# Reshaping a minibinder against a bacterial helix-turn-helix protein

The surface this binder covers is small and mostly polar: a loop presenting a lysine, a valine and a serine, and beside it the beginning of a serine-rich helix. It belongs to a bacterial DNA-binding HTH domain-containing protein, and the sequence shown may be just one domain of it. The binder is a helical miniprotein of 94 residues.

Target sequence: MNGTSEPATGTIRTAKELEELERNNILRALDAAKWKVSGEHGAAKLLGLNASTLSSRMKALKIHKPPAR

Starting binder: SERALIRALRGILDRLENEPLSDAERNRLMARAIRIAERIRRRRRRRRGHYTEEDDMLDDYIDIMKELLQNAGDPEAREIFVDILREFIAFLEQ

Structure prediction before any mutation:
């Protein structure tokens, strides 16, 4: 067979792909928390992160709250 | 006045960015910035008379600054605090 016997455990992601996975996961948490970062209902809680850690990752990943409509 | 409070925050930002500070001096300035931010939040909420999305933003900034002060022994946390304070002042001035 073509060497796909263990694709899930043998898959190597590039650094860029891992960054995009992190970015998308954070965006989902922010959407679920209505873009609140801190507090019991904030995205940081959903992600299991300190609010300061999430804020730092958002800045590094260039994630900004969209303008209000 | 809120303008005076924002000026005080800018003064603290300038000192944190530009002065060689002892750990104790830096931590006192960070704590003072947080107290000023809390005062600004109280004044804005009192003026509005009710909780809004602006208060969510103010709470986030203040909570994050408090977490960073708890970790101020880490040079990276100190750098992030300066960035967050700068963003907070820009948010207030919109």
């Amino acid at each position: 067979m073509n060497g796909t016997s263990e694709p899930a455990t043998g898959t190597i992601r590039t650094a860029k792909e891992l960054e995009e996975l992190e970015r998308n996961n954070i965006l989902r948490a922010l959407d679920a928390a209505k873009w609140k970062v801190s507090g019991e209902h904030g995205a940081a809680k959903l992600l299991g992160l300190n609010a300061s850690t999430l804020s730092s990752r958002m800045k590094a990943l260039k994630i900004h709250k969209p303008p209000a409509r | 006045s809120e303008r005076a409070l924002i000026r005080a925050l800018r003064g603290i930002l300038d000192r944190l960015e530009n002065e060689p500070l002892s750990d104790a001096e830096r931590n006192r300035l960070m704590a003072r910035a947080i107290r000023i931010a809390e005062r600004i939040r109280r004044r804005r909420r009192r003026r509005r008379g009710h909780y809004t999305e602006e208060d969510d933003m103010l709470d986030d900034y203040i909570d994050i600054m408090k977490e960073l002060l708890q970790n101020a022994g880490d040079p990276e946390a100190r750098e992030i605090f300066v960035d967050i304070l700068r963003e907070f002042i820009a948010f207030l001035e919109q």

Every verdict on binding here comes from a prediction, and the structures too are computed rather than measured.

The binder's third helix supplies most of the starting interface. Its Asp56, Asp60 and Asp63 face the target loop from Lys36 to Ser38, while its Ile64, Glu67 and Leu68 meet the target helix around Ala51 and Ser52. From the binder's fourth helix, Glu87 forms a salt bridge with target Lys59. Each variant makes one or more swaps in the running best, initially the starting binder, and is compared with it.

## The contact helix and its neighbor

Ile64Val + Ile80Asp + Val82Ile is strongly disfavored by the calculation. Binder Ile64 rests against target Ala51, Ser52 and Ser55, while in the fourth helix Ile80 only grazes target Ser56 and Val82 has no steady contact. The variant has no reliable bound arrangement. Valine may be too short to fill the space at position 64, but any of the swaps could be responsible. The starting binder stays.

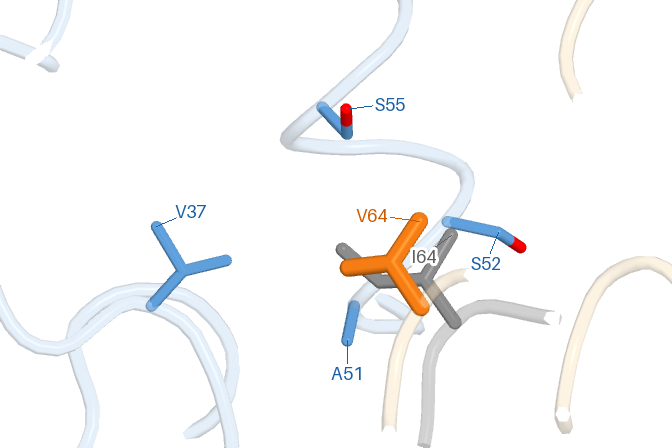
Ile64Val beside target Val37, Ala51, Ser52 and Ser55, with the old side chain in gray, the new one in orange and target residues in blue. These views use one predicted model apiece and draw its polar contacts as dashes; the text goes by what most predictions agree on, which may be fewer bonds.

Asp59Glu comes out about level in the prediction. On the binder's third helix, Asp59 only brushes target Lys36 and Ser38, whereas glutamate, one carbon longer, reaches Lys36 to form a salt bridge. An exposed charge pair may gain little, since water already solvates both partners well. The swap is not kept.

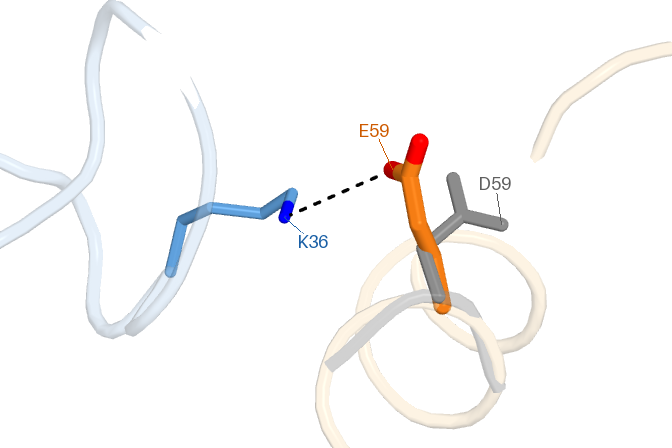
Asp59Glu shown with target Lys36.

For Ile80Asn, the predicted effect is positive. Old and new side chains alike make only glancing contact with target Ser56, so the contacts do not explain the gain. The variant becomes the running best.

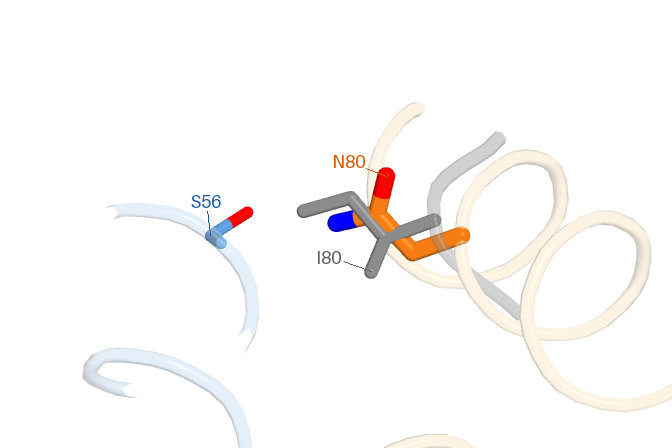
Ile80Asn shown with target Ser56.

Asp59Glu + Asp63Val comes out ahead in the prediction. Binder Glu59 again pairs with target Lys36. A helical turn away, Val63 gives up the aspartate's hydrogen bond to target Ser38 but still lies against that residue, and binder Met57 gains a contact with target Lys65.

Because Asp59Glu alone was neutral earlier, the gain plausibly involves Val63, by itself or together with Glu59. Taking a charge out of this crowded acidic stretch might make it easier to bury. Both swaps are carried forward.

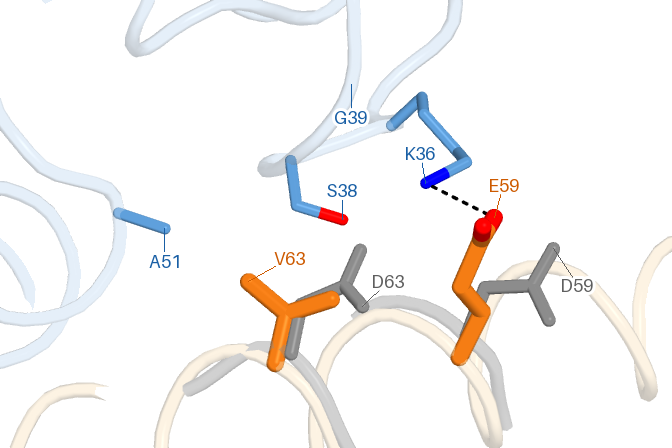
Asp59Glu + Asp63Val with target Lys36, Ser38, Gly39 and Ala51.

Glu59Asp + Ile64Val + Glu67Phe falls far behind in the prediction. In the running best, binder Glu67 lies along target Asn50, Ala51 and Ser52, hydrogen bonding to the backbone of the latter two and to the Ser52 side chain. Backbone NH groups at the start of a helix lack their usual partners, so a carboxylate suits them well.

Phenylalanine cannot make those bonds, and the other swaps shorten side chains that also touch the target. No dependable complex emerges, the causes cannot be separated, and the variant is dropped.

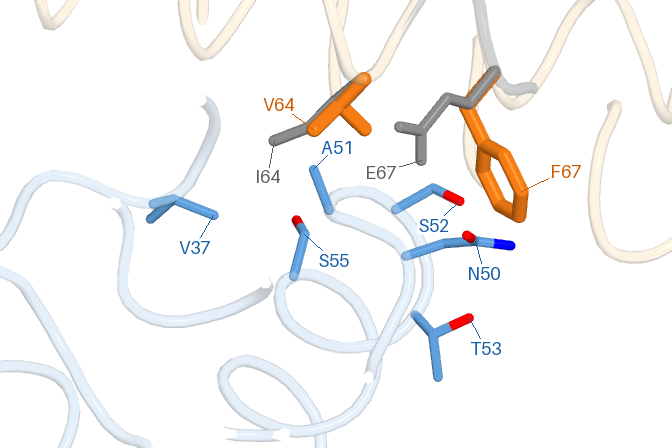
Ile64Val + Glu67Phe, overlaid on the earlier design's pose, with target Val37, Asn50, Ala51, Ser52 and Ser55.

## Facing the target's Lys36 loop

The calculation strongly disfavors Glu59Asp + Asp60Ala. Binder Asp60 forms a salt bridge with target Lys36, sits against Val37, and hydrogen bonds to the backbone of Val37 and Ser38 as well as the Ser38 hydroxyl. Alanine offers none of this polar chemistry, and the variant cannot be placed on the target with confidence. Since earlier designs tolerate Asp59, the loss of Asp60 is the likelier cause.

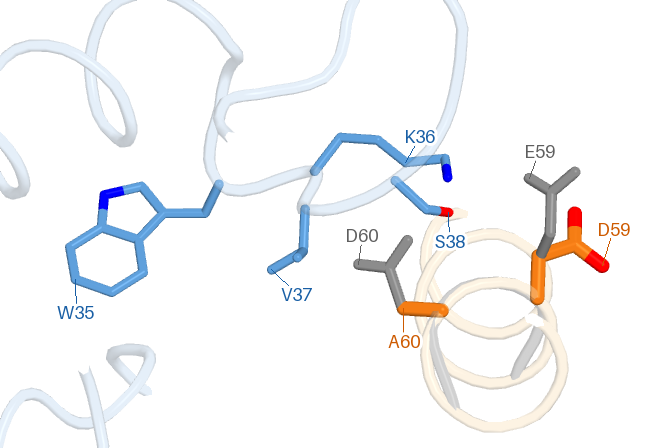
Glu59Asp + Asp60Ala, overlaid on the earlier pose, with target Trp35, Lys36, Val37 and Ser38.

Glu59Trp + Asp60Ala has a large negative predicted effect. Both binder positions lose the carboxylates that pair with target Lys36, and no clear binding mode remains. A bulky aromatic at position 59 evidently does not rescue a design carrying Ala60, though its own effect is unknown.

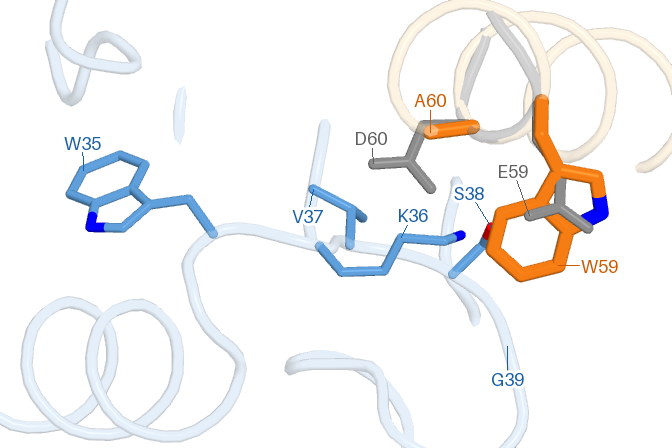
Glu59Trp + Asp60Ala, overlaid on the earlier pose, with target residues Trp35 through Gly39.

Asp60Ser comes out far behind in the prediction. This single swap isolates position 60, and it is enough to leave the binder without a trustworthy placement. Serine can hydrogen bond, but it is shorter and uncharged, so it probably cannot engage target Lys36 and the loop backbone together as aspartate does.

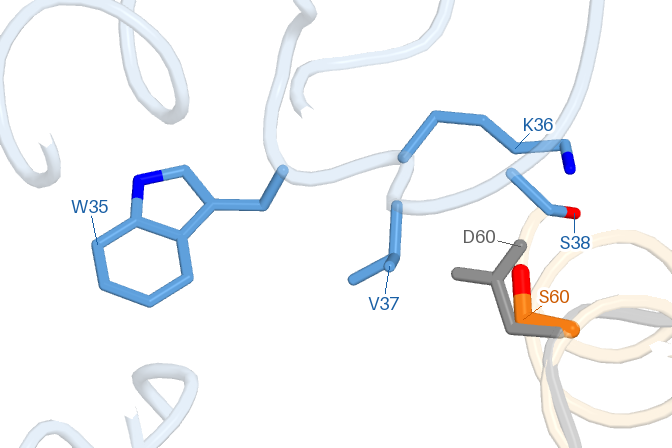
Asp60Ser, overlaid on the earlier pose, with target Trp35, Lys36, Val37 and Ser38.

With Glu59Lys + Leu68Glu, the predicted effect is sharply negative. The first swap puts a positive charge where the binder had paired with target Lys36. The second puts a charge in place of the leucine that touches target Ser52. Repulsion and lost nonpolar contact are both reasonable explanations, but there is no convincing model of the complex, and neither swap is tested alone.

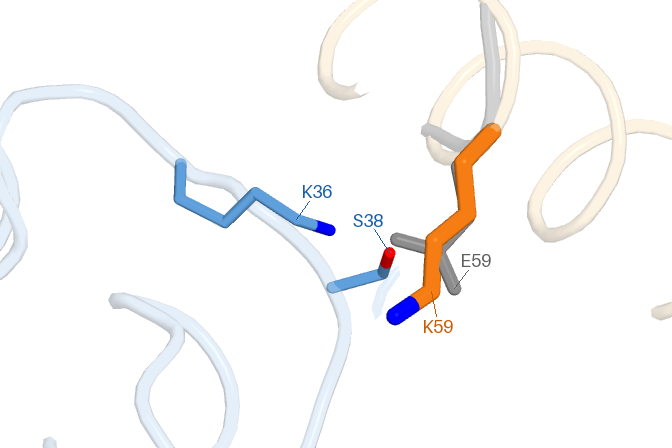
Glu59Lys, overlaid on the earlier pose, with target Lys36 and Ser38.

Tyr51Met + Glu59Lys + Asp60Glu is heavily disfavored by the calculation. Tyr51, in a binder loop, only skims target Lys36, whereas Glu59 and Asp60 form salt bridges with it. The variant's position on the target is uncertain. Glu60 keeps the charge, yet its extra length may push the carboxylate out of register with the target loop, although Lys59 could also account for the result. None of the variants in this group replaces the running best.

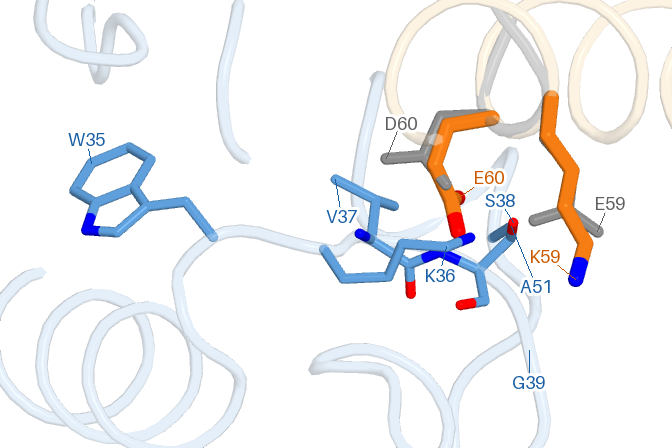
Glu59Lys + Asp60Glu, overlaid on the earlier pose, with target Trp35 through Gly39 and Ala51.

## Against the target helix around Ser52

Ile64Ser + Leu68His lands far behind the running best in the prediction. The original binder side chains form a nonpolar patch over target Ala51, Ser52 and Ser55, whose small size lets a neighboring helix approach closely. With both made polar, no credible complex is found, which suggests that this patch needs hydrocarbon bulk.

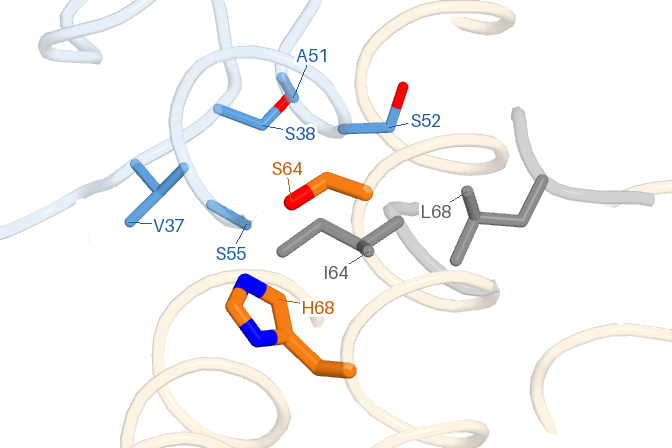
Ile64Ser + Leu68His with target Val37, Ser38, Ala51, Ser52 and Ser55.

On its own, Ile64Thr is strongly disfavored by the calculation. Threonine branches as isoleucine does, but it is smaller and brings a hydroxyl to the contact with target Ala51, Ser52 and Ser55. The binder again lacks a reliable placement. Together with the variants carrying valine or serine here, this suggests that the site needs isoleucine's full nonpolar volume, even with serines lining it.

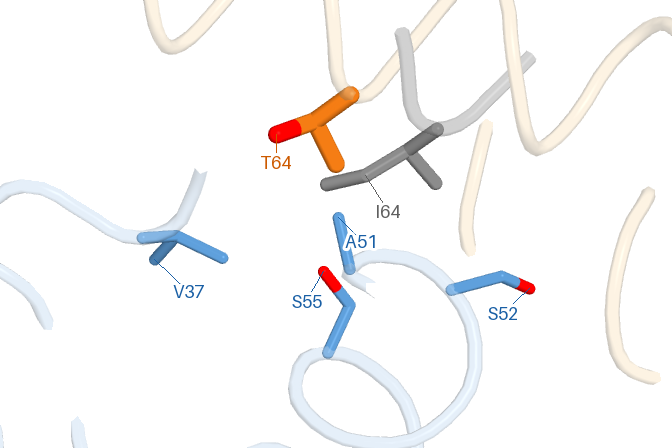
Ile64Thr with target Val37, Ala51, Ser52 and Ser55.

The predicted effect of Glu67Asp + Asp83Glu is negative. Binder Asp67 keeps the hydrogen bonds to the backbone of target Ala51 and Ser52, but loses the bond to the Ser52 side chain and the close fit against Asn50 and Ala51. On the binder's fourth helix, Asp83 has a salt bridge with target Lys59, which Glu83 reduces to a simple touch. Either loss could matter, and the running best is still unchanged.

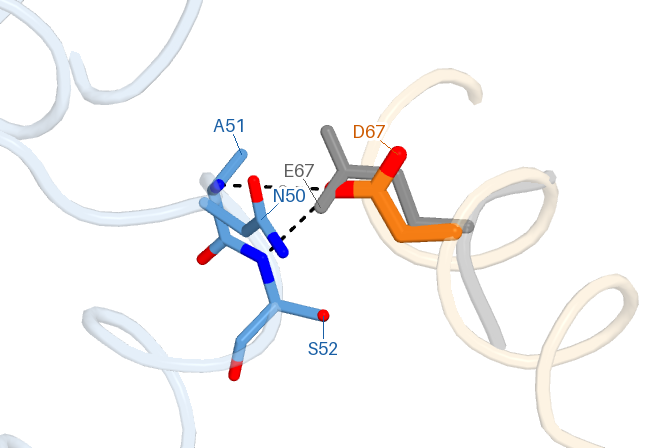
Glu67Asp with target Asn50, Ala51 and Ser52.

## Along the length of the third helix

Glu2Asp + Tyr51His + Met57Asp is favored by the calculation. Binder position 2 has no steady target contact before or after, and His51 loses the tyrosine's faint contact with target Lys36. Near the start of the third helix, Met57 leans on target Lys65, and Asp57 turns that contact into a salt bridge. The new charge pair is the most visible explanation, though no variant isolates it. All three swaps enter the running best.

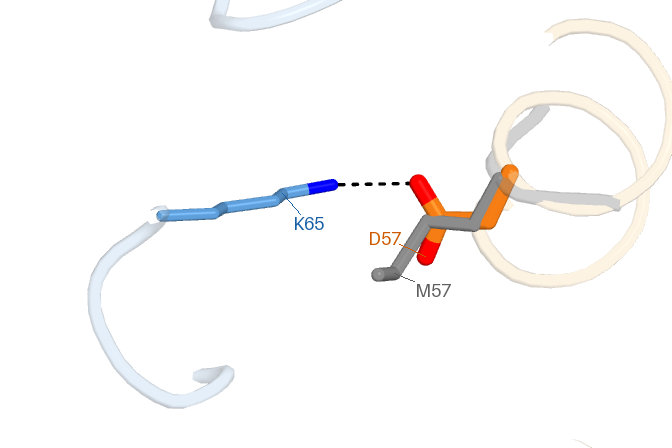
Met57Asp shown with target Lys65.

Glu67Asp, now made alone, comes out behind in the prediction. As before, aspartate holds the backbone of target Ala51 and Ser52 but gives up the Ser52 hydroxyl and the packing against Asn50 and Ala51. Shortening this side chain is therefore costly even without a change at binder position 83, probably because reach matters here as well as charge. Glu67 stays.

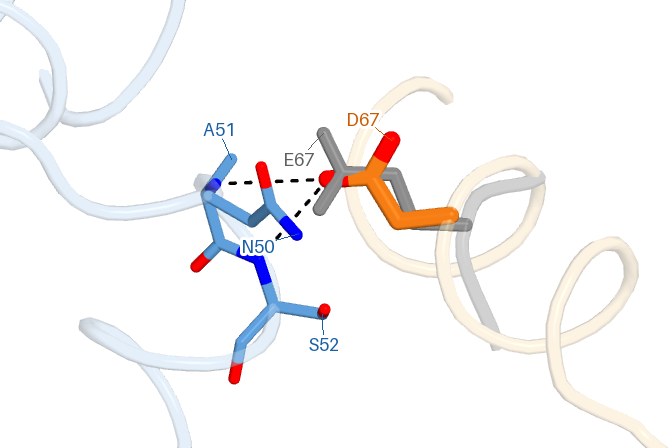
Glu67Asp beside target Asn50, Ala51 and Ser52.

Glu53Arg + Asp60Pro has a strongly negative predicted effect. Binder Glu53 forms a salt bridge with target Lys65, which arginine would be expected to repel. Proline removes the carboxylate that grips the target's Lys36 loop, and it can also distort a helix. The variant has no well-defined bound structure and is discarded, like every other that replaces Asp60, so the cost of Arg53 itself is unknown.

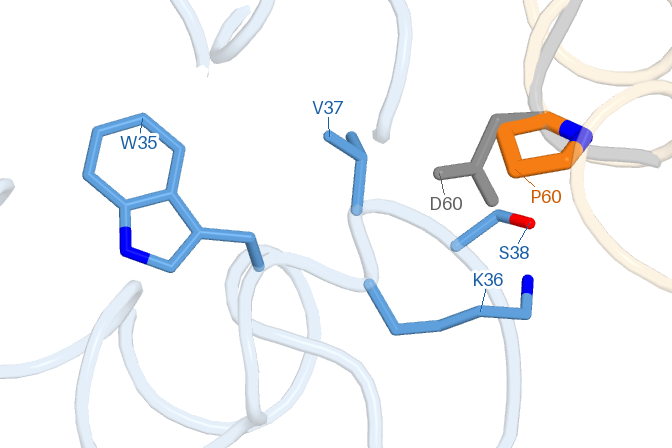
Asp60Pro, overlaid on the earlier pose, with target Trp35, Lys36, Val37 and Ser38.

## The interface as a whole

The best design overall carries Glu2Asp + Tyr51His + Met57Asp + Asp59Glu + Asp63Val + Ile80Asn. It comes out far ahead of the starting binder in the prediction, and its interface is modelled with confidence.

Final binder: SDRALIRALRGILDRLENEPLSDAERNRLMARAIRIAERIRRRRRRRRGHHTEEDDDLEDYIVIMKELLQNAGDPEARENFVDILREFIAFLEQ

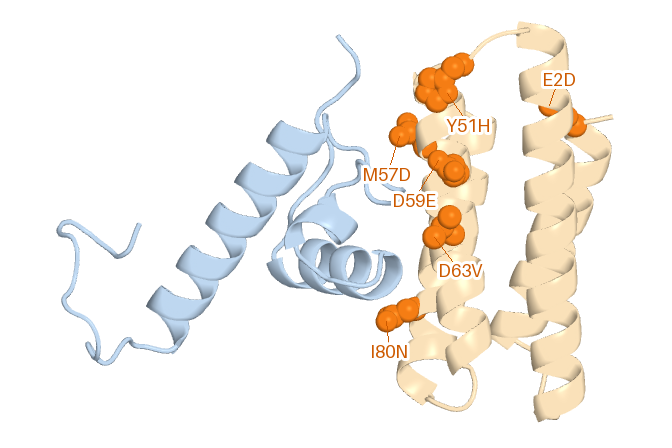
The whole final complex, with the target in pale blue, the binder in pale orange and side chains that differ from the start as orange spheres.

The predictions favor a binder whose third helix keeps Asp60, Ile64 and Glu67 on one face. Position 60 calls for a short carboxylate that engages target Lys36 and the adjoining loop backbone. Position 64 calls for a full-sized nonpolar side chain against target Ala51, Ser52 and Ser55. Position 67 calls for the longer carboxylate, which reaches both the start of the target helix and its Ser52 hydroxyl.

Around this core, the favored design places Glu53 and Asp57 by target Lys65, Asp56 and Glu59 by target Lys36, and Glu87 by target Lys59, although an added salt bridge does not guarantee a predicted gain. It also has nonpolar Val63 and Leu68 against target Ser38 and Ser52 respectively, and Asn80 at the edge, whose benefit remains unexplained.

The predictions argue against replacing binder Asp60, putting a smaller, polar residue at position 64, or shortening Glu67. Positive charges facing the target's lysines and polar replacements for binder Leu68 also look unpromising, though that evidence comes only from combined swaps.